Interviewer: The binder covers a patch of helices, strands and loops, with both charged and hydrophobic residues, on a Clp ATPase C-terminal domain-containing protein from Emiliania huxleyi.

The target sequence is: MRYELLIRLDELVIFRPLRKAQLRTIALLALRALTGRLKARQISLHLPDDALGVLVDLGWNPEYGARPLKRTIQKELEAPLARALLAGEIRDGDDVEIHVDAASSRLAVRVVGHSGVAA

The starting antibody Fv is: VH: EVQLVESGPALVKPTQTLTLTCSFSGFSLSIKYLWMSWIRQPPGKALEWLALIFDRDDETYITYSSSLKTRLTISKDTSKSQVVLTMTNMDPVDTATYYCARVQYNVLTKIISFELWGRGTLVTVSS VL: QPVLTQPPSASGTPGQRVTISCSGSSSNIGGDGISWYQQVPGTAPKLLIYGKRIRASGVPDRFSGSKSATSASLAISGLQSEDEADYYCAAPASSGTFEMVFGGGTKLTVL

Predicted complex (target, then binder):
Amino acid sequence: MRYELLIRLDELVIFRPLRKAQLRTIALLALRALTGRLKARQISLHLPDDALGVLVDLGWNPEYGARPLKRTIQKELEAPLARALLAGEIRDGDDVEIHVDAASSRLAVRVVGHSGVAA
Amino acid sequence: EVQLVESGPALVKPTQTLTLTCSFSGFSLSIKYLWMSWIRQPPGKALEWLALIFDRDDETYITYSSSLKTRLTISKDTSKSQVVLTMTNMDPVDTATYYCARVQYNVLTKIISFELWGRGTLVTVSS
Amino acid sequence: QPVLTQPPSASGTPGQRVTISCSGSSSNIGGDGISWYQQVPGTAPKLLIYGKRIRASGVPDRFSGSKSATSASLAISGLQSEDEADYYCAAPASSGTFEMVFGGGTKLTVL
Repeated sequence: MRYELLIRLDELVIFRPLRKAQLRTIALLALRALTGRLKARQISLHLPDDALGVLVDLGWNPEYGARPLKRTIQKELEAPLARALLAGEIRDGDDVEIHVDAASSRLAVRVVGHSGVAA
Repeated sequence: EVQLVESGPALVKPTQTLTLTCSFSGFSLSIKYLWMSWIRQPPGKALEWLALIFDRDDETYITYSSSLKTRLTISKDTSKSQVVLTMTNMDPVDTATYYCARVQYNVLTKIISFELWGRGTLVTVSS
Repeated sequence: QPVLTQPPSASGTPGQRVTISCSGSSSNIGGDGISWYQQVPGTAPKLLIYGKRIRASGVPDRFSGSKSATSASLAISGLQSEDEADYYCAAPASSGTFEMVFGGGTKLTVL
């Protein structure tokens, strides 16, 4: 009831519990939007499947559906990317990869290449 | 760091079944997230891909080399952090170094690569 | 029967730029990109390049990759003696599949 109103205030509206396969699909749709925004800055995002699996598992909640996933994407991907951009660690034209850091079991962002610009 | 170690017999007689194990260590990521592959290389010859296994949404997906699929079985043993390959009806032409590899699949770009390789294990098929 | 064709050998002198080609079809090379592997004799292969041009971690900047609709190239600038190895390209057998194929390999000799 109250949770349903919170879901409608978000860009993604989910009214029933979802299976993990459906969450993976919703995550990919949300990540395409992020990829489009990054491409406008000539930044290419690379997401390995294992990192997507971790992201989906972090955002899984059978009671609340996909809303925790949107917050998880913001927290685990969007905020670190924004931070790295502001710090100058990621620049226009970079290839950026999301990976699972073995030491921390958390998602991490790194620059793995740079297109169209000589060093 | 993730380490991959292949183990199995160094010598197999013709017609026998080969069983190879790939053991994982040094990772914080559960084996359920890993994509794993077997590749072989006969002495002095090119690399040949054999099989791929991965989990997605609590289901297991497997792809075999089309030319060898009737002889191959791949499985994961999550309790032991292992991937197992079996190959039936071994023949001297199957003499090769067998590698396991961690596969990276990029869901946005659809790129597949063999990111990390074990050191390989030589299997000789001889009477 | 997808095939990735590489020259069986290549050579160069220290400091030179060398390219190694990998020829296929639009169904394998044009789709999901090419990856490149270095194999020093007696060792396991090591990933060099994936996604046509992305260098794997720890791979020097002198290694680069490029791709067209039916072919790919690995370039090594500033050739060094330790670059003497076998080089393999790999790609999916066709777009959207997980069956992989390797090229026949190129033996690079540093003169």

How should we read the trials?

Designer: H: and L: mark the heavy and light chains, numbered sequentially; unprefixed residues are the target's. The reference is the best design so far. Nothing here has been made or assayed, so structures and binding effects are all predictions.

Interviewer: What do H:S28Y and H:L29I in CDR-H1 do, with H:D58E in CDR-H2?

Designer: The modelled interaction holds about level, so the reference stays. The tyrosine trades hydrogen bonds to S105 and the A102 backbone for one to the V100 backbone. The isoleucine keeps V100 but leaves D50, and either acid only grazes K20.

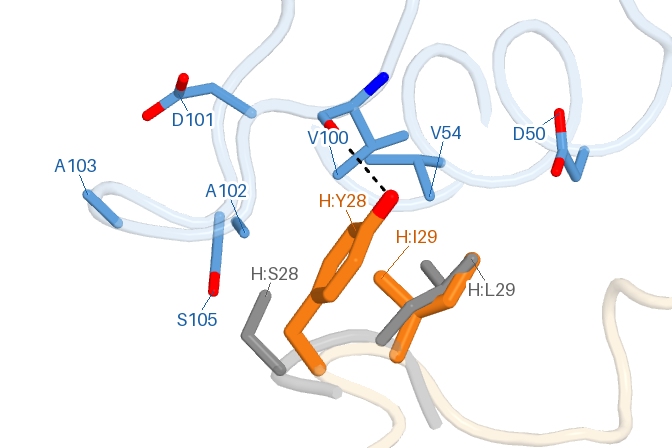
H:S28Y and H:L29I near D50, V100 and A102, with old side chains gray, new ones orange and target residues blue. These views use one predicted model apiece and draw its polar contacts as dashes; the discussion ignores those that don't recur across predictions.

Interviewer: And H:R56H, H:D58Q and L:I54K?

Designer: The modelled interaction gets much weaker, and the edits are dropped. In CDR-H2, histidine loses the arginine's salt bridge to D49, glutamine makes no steady contact, and the pose shifts. The CDR-L2 lysine still lies against H46 and V112, where a charge may be unwelcome.

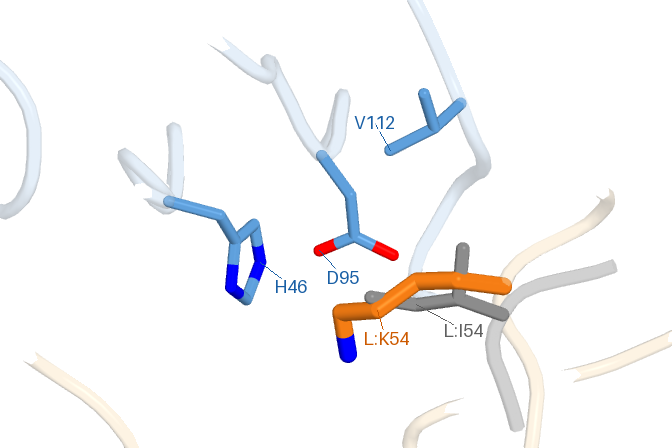
L:I54K with H46, D95 and V112.

Interviewer: What about H:I31A, with H:Q104R and H:S113Y in CDR-H3?

Designer: Together they strengthen the modelled interaction, giving a new reference. H:R104 stays against P48 and replaces glutamine's hydrogen bond to E97 with a salt bridge to D50, plausibly a better match for this acidic spot. H:A31 has no steady contact and H:Y113 only brushes E97. Elsewhere, H:D58 pairs with K20.

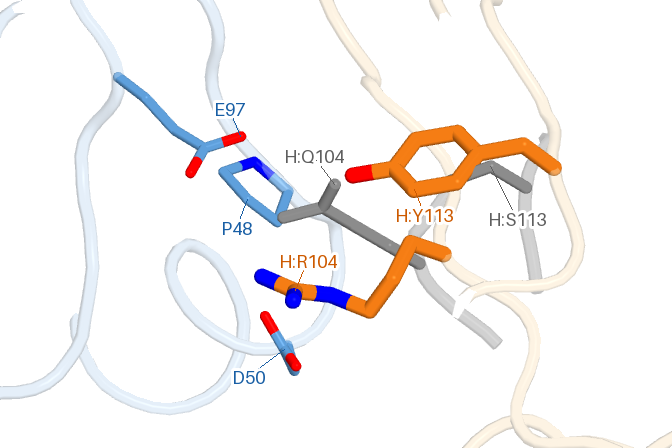
H:Q104R and H:S113Y with P48, D50 and E97.

Interviewer: How do H:L29V, H:S30A, H:F54E and L:I29L fare?

Designer: The modelled interaction gets stronger, and all are kept. Their own contacts don't explain it: valine touches D50 and V100 as leucine does, and the rest make no steady contact. The effect may be indirect, since H:T109 gains a hydrogen bond to H46, though H:N106 loses one and H:R56 loses its bridge to D49.

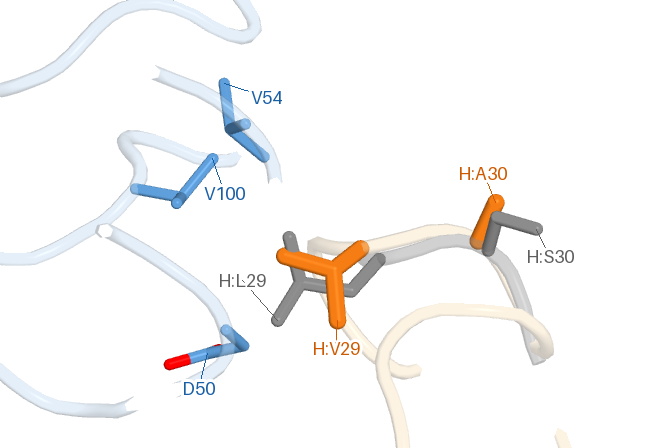
H:L29V and H:S30A near D50, V54 and V100.

Interviewer: Suppose we add H:S28H, H:V29I and H:N106L.

Designer: That makes the modelled interaction stronger, and this becomes the reference. In CDR-H3, leucine rests on H46 and P48, where asparagine meets H46 and L47; a nonpolar side chain may suit those rings. Histidine keeps A102 but loses a hydrogen bond to the V100 backbone, while isoleucine retains valine's partners. No edit can be credited alone.

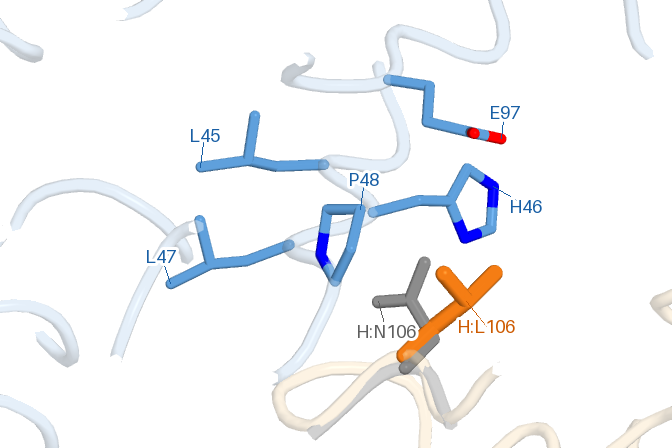
H:N106L with H46, L47 and P48.

Interviewer: What follows from H:W35G, H:Y105F and H:L108F?

Designer: A far weaker modelled interaction, so none is kept. Glycine removes the CDR-H1 tryptophan's packing and hydrogen bond with D49, a likely cost. H:F105 preserves the tyrosine's contacts, but H:F108 leaves T35 and L45 for L28 and L31, perhaps fitting that hydrophobic patch less well.

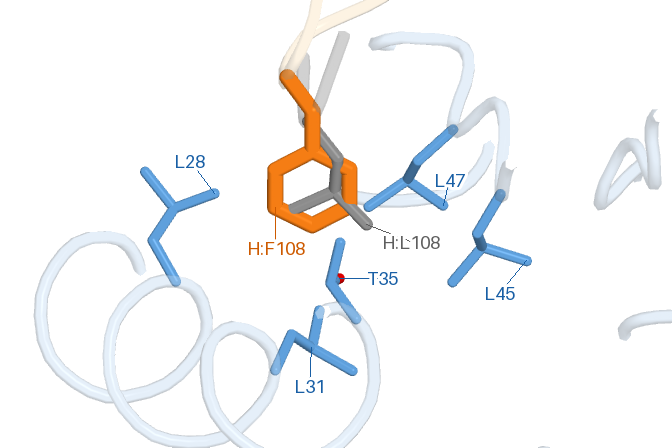
H:L108F among L28, L31, T35, L45 and L47.

Interviewer: Take H:L106H, H:L108E and L:I54F.

Designer: The modelled interaction weakens sharply, and the reference stands. Glutamate gives up leucine's contacts with T35, L45 and L47 and lies against L28, probably a poor setting for a charge. Histidine gains a hydrogen bond to E97 but leaves H46, and phenylalanine keeps isoleucine's partners. H:W35 also loses its hydrogen bond to D49.

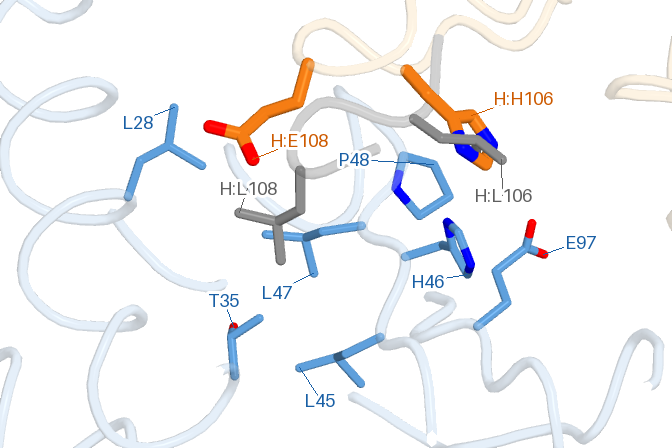
H:L106H and H:L108E with L28, L45, H46, L47, P48 and E97.

Interviewer: What happens with H:R104Q, H:Y113F, L:Y50A and L:R53K?

Designer: The modelled interaction gets weaker, so they are set aside. Glutamine loses the bridge to D50, phenylalanine no longer brushes E97, and alanine removes the framework tyrosine's hydrogen bond to E97. In CDR-L2, lysine keeps arginine's charge but not its bridge to D95. Any of these losses could contribute.

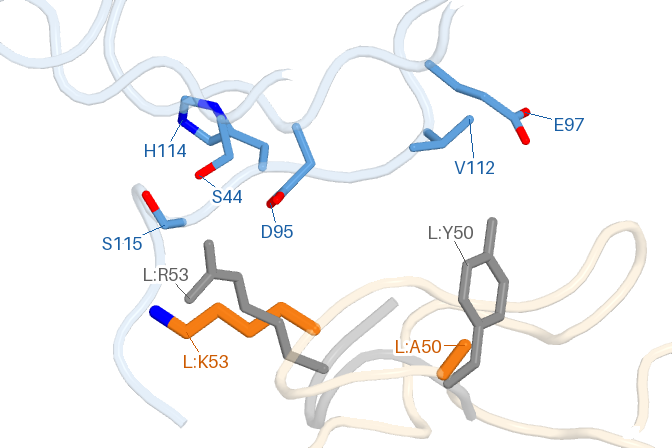
L:R53K and L:Y50A near D95, E97 and S115.

Interviewer: And H:R104H, H:Y113K and L:Y50T?

Designer: These weaken the modelled interaction and are not retained. Histidine offers D50 a hydrogen bond in place of a salt bridge, and threonine loses tyrosine's bond to E97. Lysine does pair with E97, but apparently cannot make up the difference.

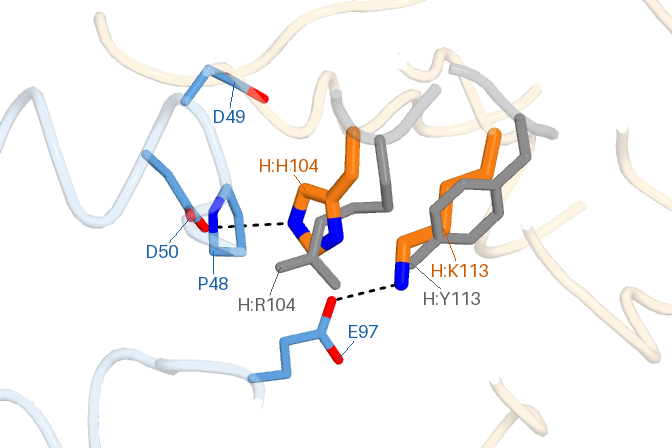
H:R104H and H:Y113K with P48, D50 and E97.

Interviewer: Within CDR-H1, what about H:H28A, H:I29W and H:Y33F?

Designer: The modelled interaction is essentially unchanged, as is the reference. Alanine lets go of A102, while tryptophan moves from V100 onto A102. Phenylalanine loses contact with D57, hydrogen bond included, but still covers D50, G53 and V54. That suggests the ring matters more than the hydroxyl, though compensation is possible.

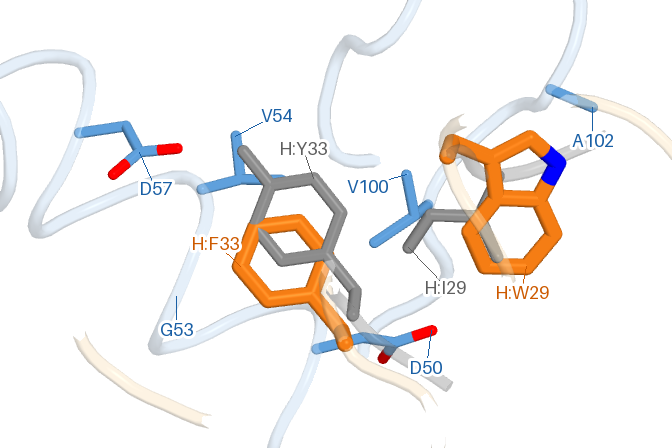
H:Y33F and H:I29W with D50, G53, V54, D57, V100 and A102.

Interviewer: Consider H:W35S, H:Y105W, H:T109D and L:I54L.

Designer: The modelled interaction comes out weaker, and we keep the reference. Serine, like glycine, has no steady contact with D49, while H:W105 keeps the backbone hydrogen bond there. Aspartate bonds to H46 without threonine's packing, and L:L54 loses V112. H:L108 also slips off T35 and L45, so the cost may be spread out.

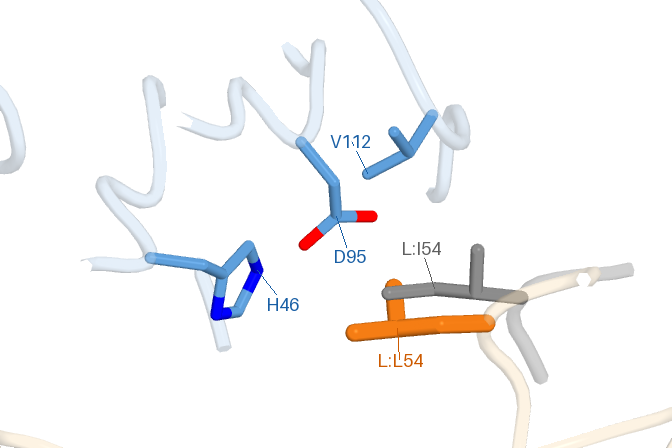
L:I54L with H46, D95 and V112.

Interviewer: Where do H:D57E, H:R102L and H:L106K lead?

Designer: To a much weaker modelled interaction, so they are discarded. The longer CDR-H2 acid loses its bridge to R24 and approaches the target's D57, where repulsion is likely. In CDR-H3, leucine loses arginine's bridge to D50. Lysine keeps H46 and P48 and pairs with E97, without rescuing the set.

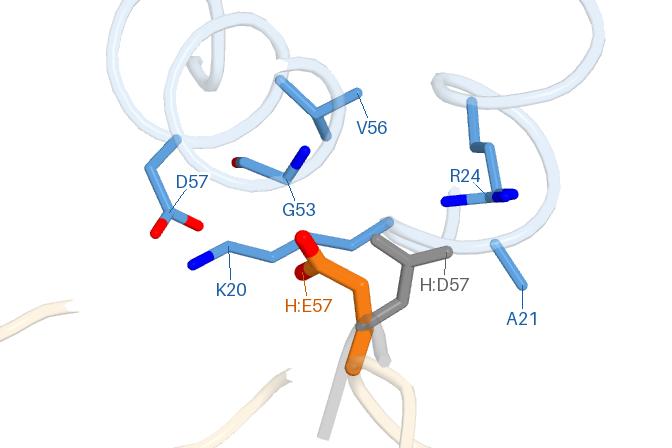
H:D57E near K20, A21, R24 and the target's D57.

Interviewer: How about H:H28A, H:Y61E, H:R102L and H:R104G?

Designer: The modelled interaction becomes far weaker, and none is adopted. Neither H:L102 nor H:G104 holds D50, and the P48 contact goes too. These are the likeliest causes, since H:H28A also appears in a neutral trial and H:61 has no steady contact either way.

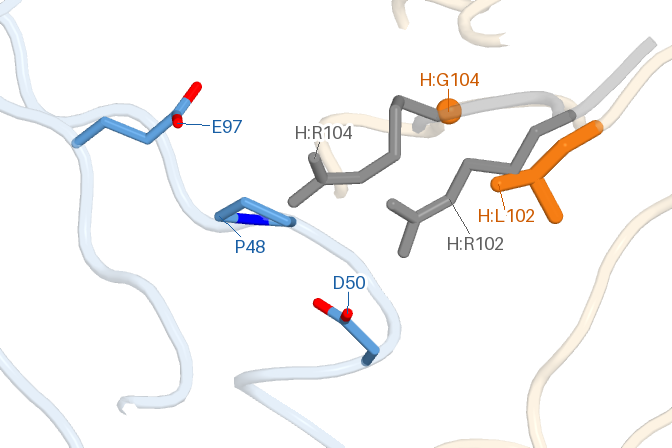
H:R104G and H:R102L with P48, D50 and E97.

Interviewer: What do H:V107F, H:L108W and L:R53V bring?

Designer: They weaken the modelled interaction greatly, leaving the reference in place. The CDR-H3 aromatics keep their predecessors' contacts and reach further, phenylalanine to P48 and D49, tryptophan to L31. Yet valine loses the bridge to D95, H:I29 leaves D50 and V100, and H:T109 loses its bond to H46. The added bulk may disturb the fit, though this trial cannot isolate that.

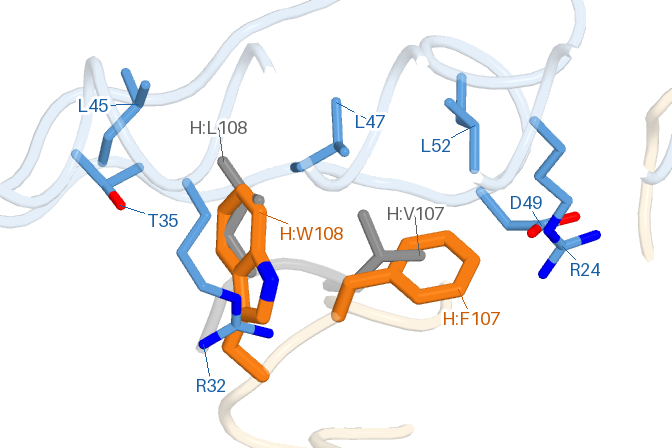
H:V107F and H:L108W with T35, L45, L47, D49 and L52.

Interviewer: Which design is best overall?

Designer: The reference from the fifth trial. It carries H:S28H, H:L29I, H:S30A, H:I31A, H:F54E, H:Q104R, H:N106L, H:S113Y and L:I29L. Its modelled interaction is much stronger than the starting design's, and the interface is confidently predicted.

Its sequence is: VH: EVQLVESGPALVKPTQTLTLTCSFSGFHIAAKYLWMSWIRQPPGKALEWLALIEDRDDETYITYSSSLKTRLTISKDTSKSQVVLTMTNMDPVDTATYYCARVRYLVLTKIIYFELWGRGTLVTVSS VL: QPVLTQPPSASGTPGQRVTISCSGSSSNLGGDGISWYQQVPGTAPKLLIYGKRIRASGVPDRFSGSKSATSASLAISGLQSEDEADYYCAAPASSGTFEMVFGGGTKLTVL

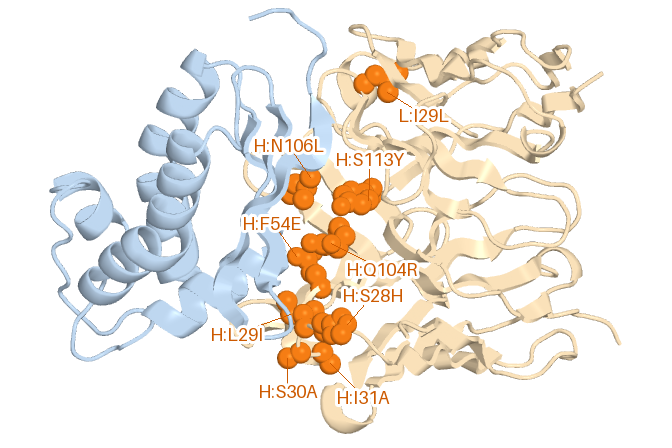
The whole final complex, target pale blue and binder pale orange, with side chains that differ from the start as orange spheres.

Interviewer: So what does this target want from a binder?

Designer: The predictions favor a CDR-H3 with backbone hydrogen bonds from H:Y105 to D49 and H:V107 to L47. They favor aliphatic side chains at H:106 against H46 and P48, and at H:107 and H:108 on the leucine-rich patch, with H:T109 bonding to H46.

Around that core, they favor arginines at H:102 and H:104 for D50, tryptophan at H:35 for D49, and an aromatic ring at H:33. Aspartates at H:57 and H:58 suit R24 and K20, while L:Y50, L:R53 and L:I54 meet E97, D95 and V112. H:28 and H:29 seem more tolerant.

The predictions disfavor bulk or charge at H:108, shrinking H:W35, lengthening H:D57, and trading away the bridges to D50 or D95. Because every trial combines edits, these preferences remain inferences.